Refining a minibinder against a Nitrosomonas PEP-CTERM protein

The target is a PEP-CTERM sorting domain-containing protein from Nitrosomonas.

Target sequence: MHTLYRSLVIASSIAAAPLANASLIDFQGEPVGTYAGNTTTLLVDGTSVRFSGLGLQIRDLTPVFPSESSRVLSSLHDGQEITMELLGGATTNSLTFHNWISGVYTSEVDTIFVQAFDVANSLLGSVTSSDEFINLNFTGMARITFDDFTAGDGYLLDDFQYTVTAVPEPATWALMLFGLGGLVSIHHRKRTVQA

Starting binder: SRRLHFRLLAKNTRAQLEAAAAHLQAEIDSYDPDDVPESVWDLYDMAMYLLENPEAQETLDYEAFERYRERQRRARRQ

Predicted starting complex, target first:
């Protein structure tokens, strides 16, 4: 029995090699302009990440800010929610992004409201901030929403940095469960069924 | 923020400010008049303010720009 399950150490070895490197979405490869269907899905380091929102677009800041040469995520419509989703059951425990729209005026407050949700769409937490760089450290974030409470400012978001939490392959997960469960069940069945 | 964007735009040369204003004007013209994002108008107003008031690139008087911006927003609402 134990000799056969040295072959199953593969499942244990797989689980011991979590993803360690941060991913970055800086939009520099994205075409300027509005996304058809108000959505785009980017494949980043093996994980699909979907952005959506009414009027979702890429703006090129270089013609206006040549010293800052960058493409950024935006929306045509002020106050419209932008959503970022890690697909395929992927999650992250840490997200940092550049909030270009932050600022405070006596008559207007440039704040962003950010909510994070797990794979079951349950709220993990929220941040309200006017900081240029914002960091979320909720465990198991799969969907993040961005809401601009300030009238007329819109979104200029960039440099999304995160580390994907490794999600075991369904087959690997099943092998680990069936390996442990099957061993116990077969052993129990041979002894208990005789009763 | 508008204040950060103002300081960044103030780093531009005069030729770069003219190019930025022309780019932003073209972007504004690409929208239906009532659908222009406020952030696009804000950057346009900043570029035009700095072009019309060259000393503002050195003084960086953001409060003076905000008074200019409010006048421009009111004028557009006629």
């Amino acid at each position: 029995m134990h000799t056969l399950y040295r072959s199953l150490v593969i499942a244990s070895s797989i689980a011991a090699a979590p993803l360690a490197n941060a991913s970055l979405i800086d939009f520099q490869g994205e075409p300027v302009g509005t996304y058809a269907g108000n959505t785009t899905t980017l494949l980043v380091d093996g994980t699909s990440v979907r952005f959506s929102g009414l009027g979702l677009q890429i703006r090129d800041l270089t013609p206006v800010f040549p010293s800052e040469s960058s493409r950024v995520l935006s929306s045509l419509h002020d106050g419209q929610e932008i959503t970022m989703e890690l697909l395929g059951g992927a999650t992250t425990n840490s997200l940092t992004f550049h909030n270009w729209i932050s600022g405070v005026y006596t008559s207007e407050v440039d704040t962003i409201f950010v909510q994070a949700f797990d794979v079951a769409n349950s709220l993990l937490g929220s941040v309200t901030s006017s900081d240029e760089f914002i960091n979320l450290n909720f465990t198991g974030m799969a969907r993040i929403t961005f809401d601009d409470f300030t009238a007329g400012d819109g979104y200029l978001l960039d440099d999304f940095q995160y580390t994907v939490t490794a999600v075991p392959e369904p087959a690997t997960w099943a092998l680990m469960l069936f390996g442990l469960g099957g061993l116990v069940s077969i052993h129990h069945r041979k002894r208990t069924v005789q009763a | 923020s508008r204040r950060l964007h103002f300081r960044l735009l103030a780093k531009n040369t005069r030729a770069q400010l003219e190019a930025a204003a022309a780019h932003l004007q073209a972007e504004i013209d690409s929208y239906d008049p009532d659908d222009v994002p406020e952030s696009v108008w804000d950057l346009y107003d900043m570029a035009m303010y700095l072009l019309e008031n060259p000393e503002a690139q050195e003084t960086l008087d953001y409060e003076a720009f905000e008074r200019y911006r409010e006048r421009q927003r009111r004028a557009r609402r006629q």

Every structure and outcome here is computed, and none is measured.

Q: The binder's L8 rests against the target's F65, E68 and W100. What does L to I at position 8 do?

A: Predicted affinity falls, and the starting design remains the parent. The variant cannot be placed reliably on the target. Isoleucine branches closer to the backbone, which may suit this aromatic patch less well.

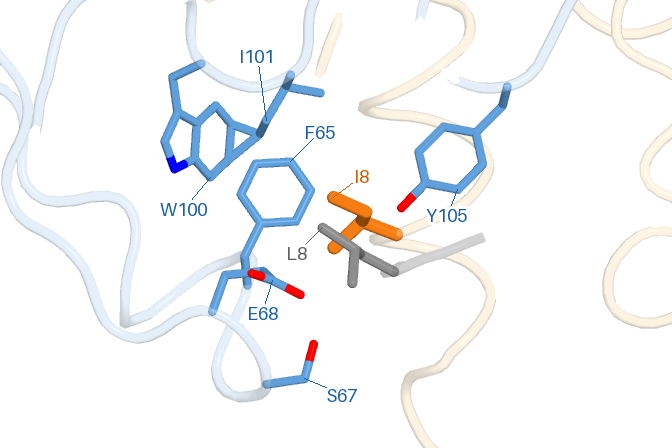
L to I at position 8 near target F65, E68 and W100, with the old side chain gray, the new one orange and target residues blue. Here and below, any dashes link polar atoms that lie close in one sampled model; some don't hold up in repeat predictions, and the text doesn't count them.

Q: P37, in a binder loop, touches the target's L76. How does P to Q at position 37 fare?

A: It comes out behind in the prediction and is dropped. The pose is uncertain, so the cause is too, though proline's rigidity may help in this parent.

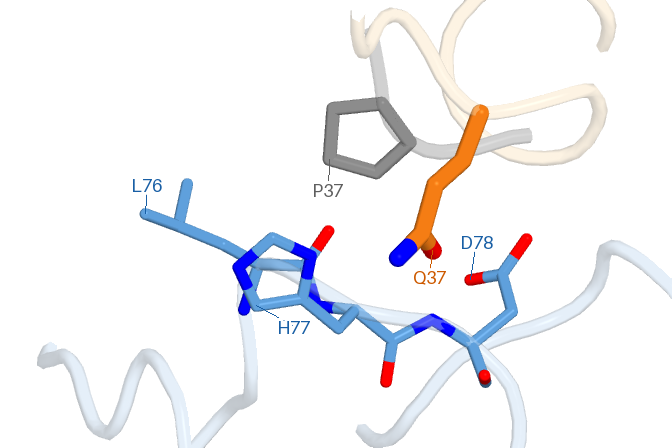
P to Q at position 37, laid onto the parent's pose near target L76 and H77.

Q: L24, in the binder's second helix, meets the target's V64. What about L to W at position 24?

A: The replacement is predicted to be deleterious and is not kept. No dependable pose emerges; tryptophan may be too bulky here.

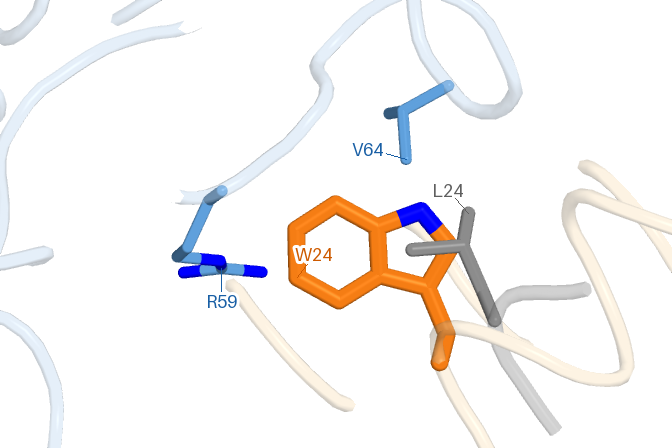
L to W at position 24, with target R59 and V64.

Q: The binder's H5 lies against the target's F65, and its H23 against P63. What follows from H to M at position 5 with H to N at position 23?

A: Predicted affinity decreases, so the parent stays. The binding mode is unresolved, and neither replacement can be singled out.

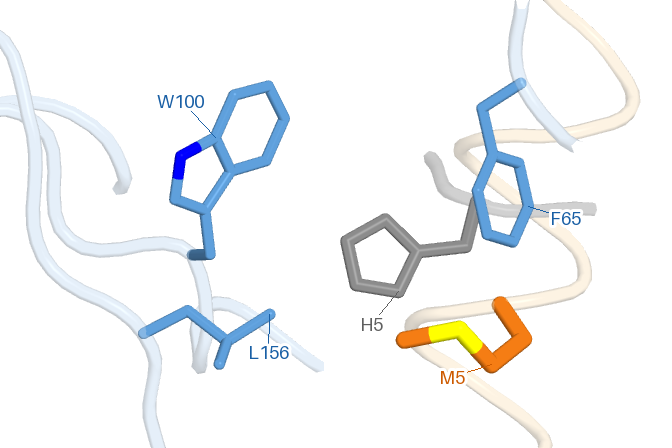
H to M at position 5, with target F65, W100 and L156.

Q: And H to V at position 23 alone, again opposite the target's P63?

A: This is expected to reduce affinity and is set aside. There is no trustworthy pose, but histidine's flat ring may cover the proline better than valine or asparagine can.

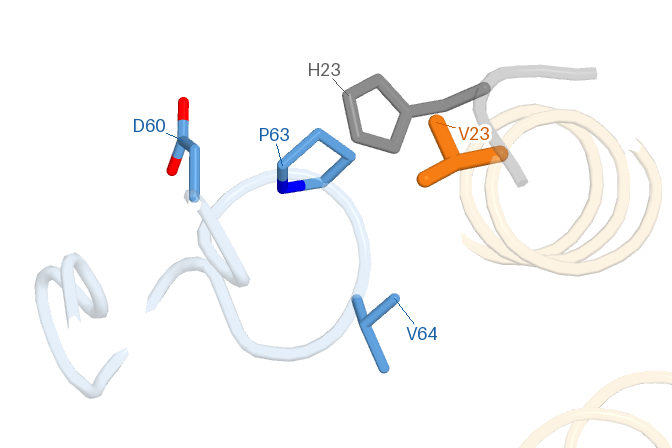
H to V at position 23, with target D60, P63 and V64.

Q: The binder's loop residue D35 has no steady target contact. What does D to L at position 35 change?

A: It is predicted to be neutral, and the parent is retained. Leucine only grazes the target's H77, while the pose shifts and the binder's P37 leaves the target's L76.

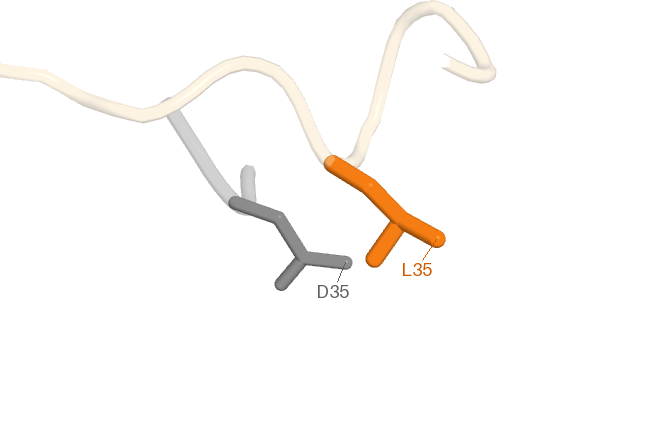
D to L at position 35, with no target residue close enough to draw.

Q: What about L to R at position 4, P to Q at position 37 and S to Y at position 39 together? The old residues respectively brush the target's W100, touch L76, and skim R59 and D153.

A: Predicted affinity rises, making this the parent. In a shifted pose, R4 forms salt bridges with the target's E68 and E132. Q37 hydrogen bonds to the backbone of target S75 and touches H77 and G154. Y39 lies against the target's R59, I101 and L156 and hydrogen bonds to R59. The binder's R2 loses its salt bridge to target D153.

Charge pairing and a larger buried side chain plausibly help, but the credit cannot be divided. Q37 came out behind alone, so context may matter.

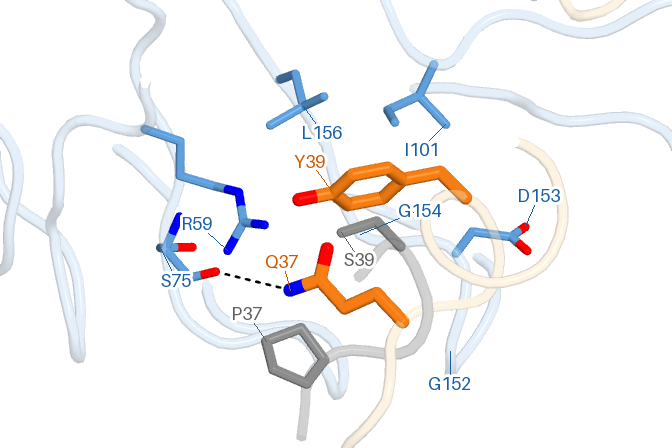
S to Y at position 39 and P to Q at position 37, with target R59, S75, I101 and L156.

Q: The binder's H5 now touches the target's F65 and W100 and hydrogen bonds to the W100 backbone. What does H to Q at position 5 bring?

A: It is expected to enhance affinity and is carried forward. Glutamine makes the same contacts, so they do not explain the gain. Elsewhere, binder R2 and Y39 gain hydrogen bonds to the backbones of target I101 and D153, while binder S1 loses one to S102.

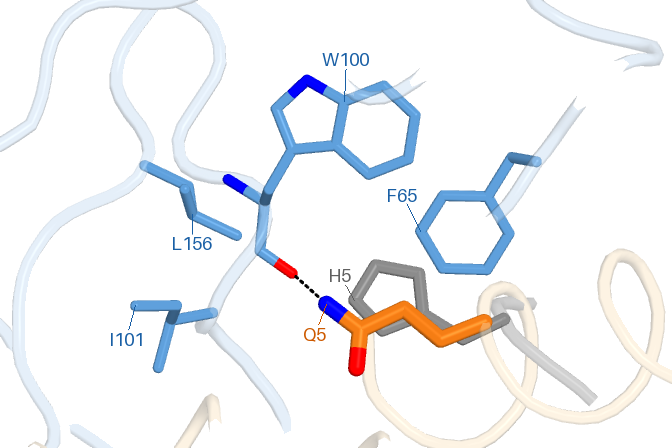
H to Q at position 5, with target F65 and W100.

Q: Q16, in the binder's second helix, leans on the target's P66. How does Q to V at position 16 do?

A: Predicted affinity falls sharply, and Q16 stays. The complex cannot be modelled with confidence. Valine may be too short to reach the proline, and it is less favorable in helices.

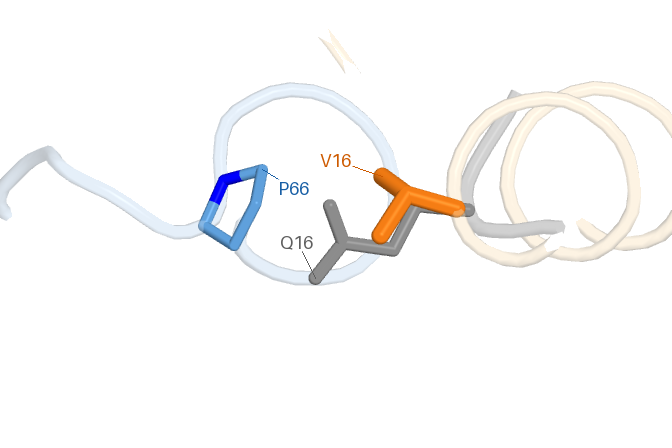
Q to V at position 16, with target P66.

Q: R73, in the binder's fifth helix, forms a salt bridge with the target's E108. What about R to V at position 73?

A: The variant comes out behind in the prediction and is discarded. Valine makes no lasting contact. Binder R2 pairs with E108 instead but gives up hydrogen bonds to target I101 and Y105, and binder E38 ends up near the like-charged target D153. Removing a positive charge beside this acidic surface probably costs more than the rearrangement recovers.

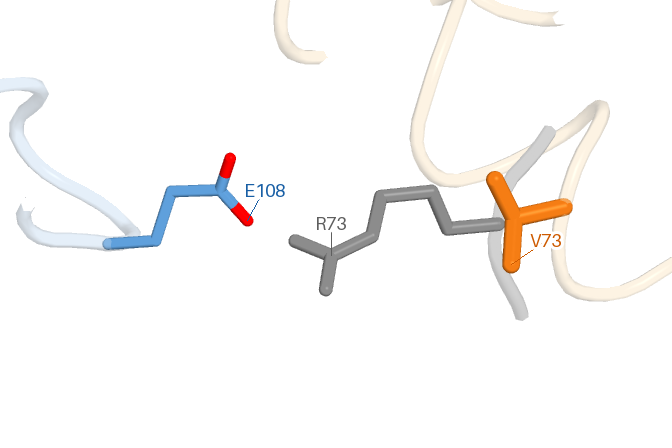
R to V at position 73, with target E108.

Q: The binder's R4 pairs with the target's E68, and its E38 touches G152 and D153. What comes of R to W at position 4 with E to Q at position 38?

A: Predicted affinity decreases, leaving the parent unchanged. W4 lies against the target's H98, W100 and E132, Q38 moves to Y105, and binder R2 loses hydrogen bonds to target I101 and Y105. Aromatic contact may not repay the lost salt bridge, though either replacement could be responsible.

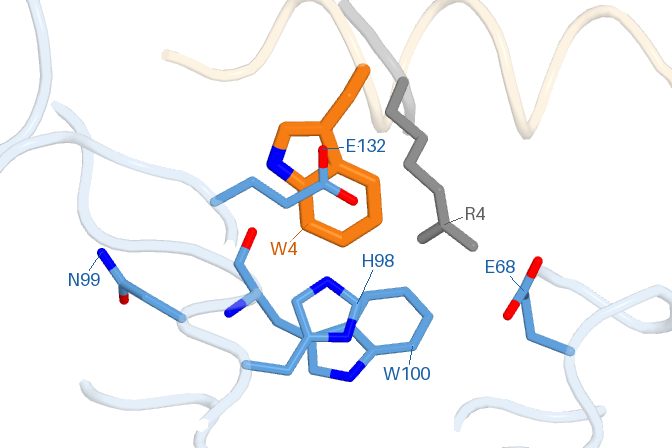
R to W at position 4, with target E68, H98, W100 and E132.

Q: The binder's R2 engages the target's I101, Y105 and D110. Its Y39 sits against target R59, I101, G154 and L156, hydrogen bonding to R59, S74 and D153. What about R to K at position 2 with Y to F at position 39?

A: The pair is predicted to be beneficial and enters the parent. K2 keeps the salt bridge to target D110, touches I101 and Y105, and makes a backbone hydrogen bond with S102. F39 retains the packing without the hydrogen bonds. The ring therefore seems to matter more than the hydroxyl, although neither replacement is isolated.

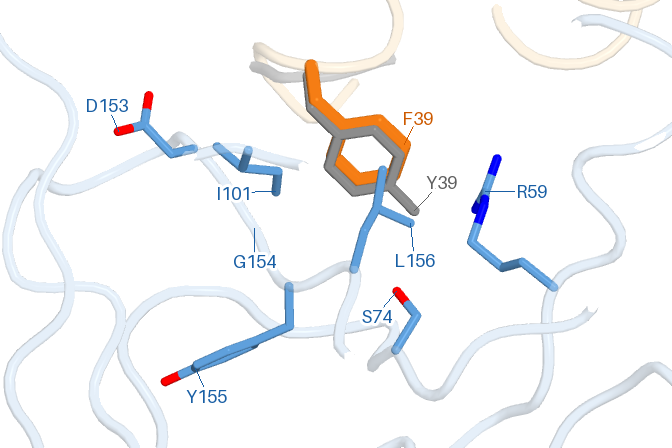
Y to F at position 39, with target R59, S74, I101 and L156.

Q: The binder's Q37 hydrogen bonds to the backbone of target S75, E66 engages the target's Y105 and T106, and R69 pairs with its E108. What follows from Q to I at position 37, E to R at position 66 and R to D at position 69?

A: Predicted affinity falls steeply, and all are rejected. The pose shifts, and none of the new residues holds a steady contact. Isoleucine cannot make a side-chain hydrogen bond, and aspartate could repel the target's E108, but the individual costs are unknown.

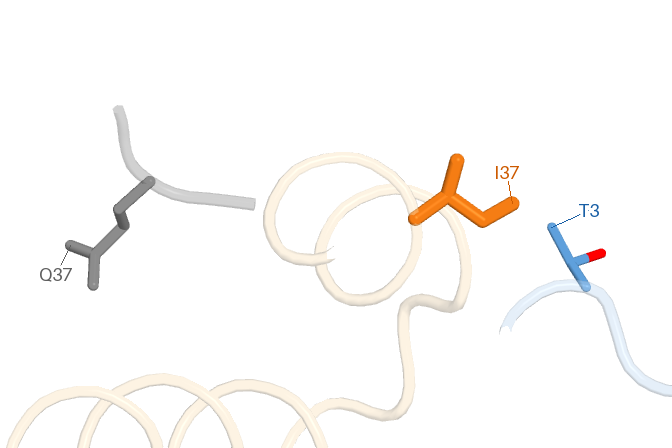
Q to I at position 37, with the old binder laid onto the new pose near target T3.

Q: The binder's E66 touches the target's Y105 and T106 and hydrogen bonds to T106. What does E to D at position 66 do?

A: Predicted affinity increases, giving a new parent. D66 hydrogen bonds to both Y105 and T106, so the shorter acid may be better placed between their hydroxyls. Binder F6 also reaches target Y105, and binder K2 gains a salt bridge to target E108 while releasing I101 and S102.

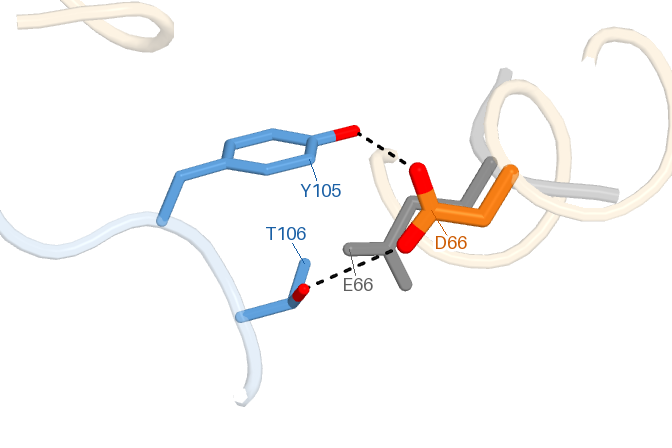
E to D at position 66, with the old binder laid onto the new pose near target Y105 and T106.

Q: The binder's Q5 touches the target's F65 and hydrogen bonds to the W100 backbone. How does Q to I at position 5 fare?

A: It is expected to reduce affinity, so Q5 remains. Isoleucine contacts both aromatic residues but cannot supply the hydrogen bond, a likely reason for the loss. Binder K2 also loses its salt bridge to target E108.

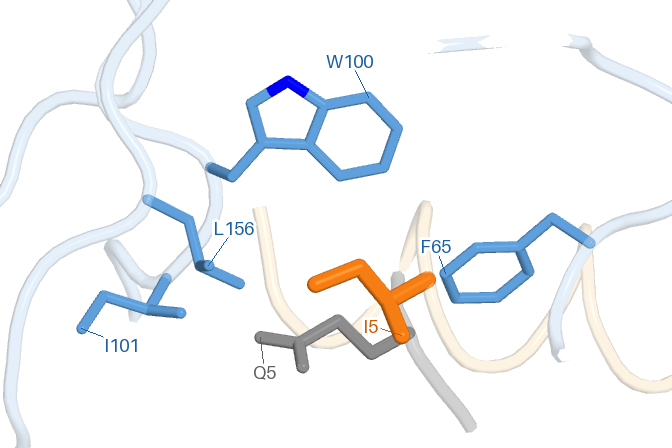
Q to I at position 5, with target F65 and W100.

Q: What about Q to H at position 5 with L to V at position 8? Both old residues touch the target's F65 and W100, and L8 also meets E68.

A: The variant comes out far behind in the prediction and is dropped. The pose shifts: H5 makes a backbone hydrogen bond to target T106, and V8 only brushes P63 and V64. Histidine sat well enough in earlier parents, which makes valine suspect, but it is not tested alone.

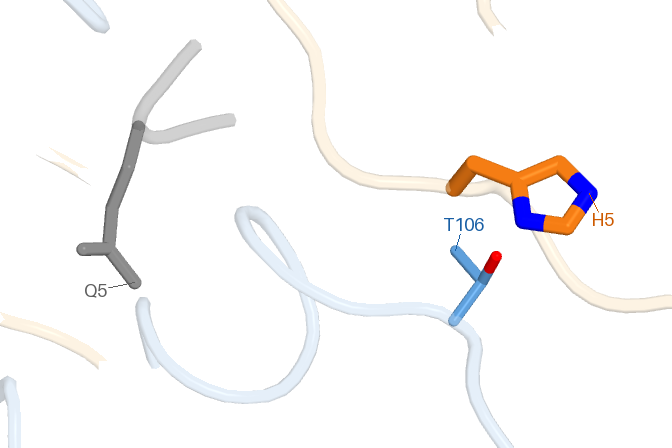
Q to H at position 5, with the old binder laid onto the new pose near target T106.

Q: F39, in the binder's third helix, nestles against the target's R59, I101 and L156. What does F to L at position 39 do?

A: It is predicted to be strongly deleterious, and F39 stays. No reliable pose is found. Leucine may lack the broad, flat surface that phenylalanine and tyrosine offer this pocket.

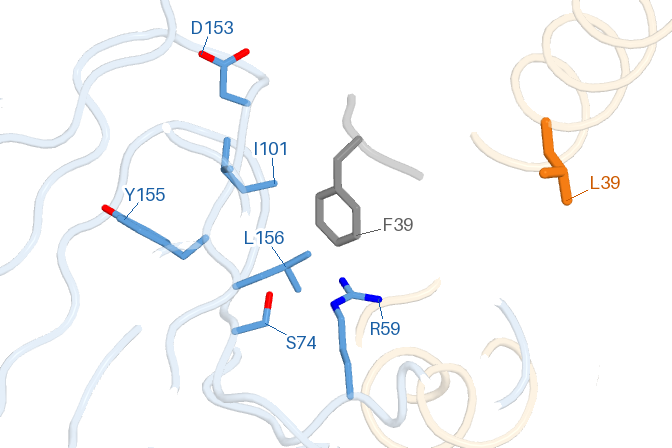
F to L at position 39, laid onto the parent's pose near target R59, I101 and L156.

The best design carries K2, R4, Q5, Q37, F39 and D66. Its modelled interface is confident, and it comes out far ahead of the start in the prediction.

Final binder: SKRRQFRLLAKNTRAQLEAAAAHLQAEIDSYDPDDVQEFVWDLYDMAMYLLENPEAQETLDYEAFDRYRERQRRARRQ

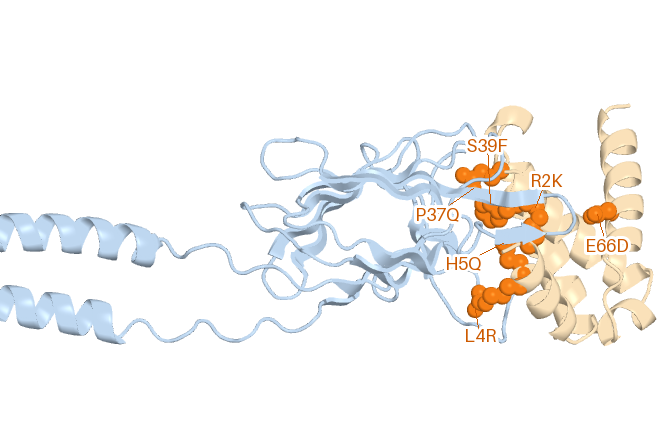
The final complex, with the target pale blue, the binder pale orange and changed side chains as orange spheres.

What does this target want? The predictions favor close packing along its P63 to P66 loop and W100, supplied by binder L8, Q16, H23 and L24, with L9 and L43 as untested support. They favor an aromatic ring at binder position 39 against target R59, I101 and L156, and glutamine at position 5 to reach the W100 backbone.

Around that core, they favor positive side chains at binder positions 2, 4, 69 and 73 near the target's acidic E68, E108, D110 and E132, though only position 73 is tested alone. A short acid suits position 66 beside target Y105 and T106, and glutamine at 37 is favored only in combination. They disfavor isoleucine or valine at positions 5, 8, 16 and 23, tryptophan at 24, leucine at 39, and removing the charge at 73.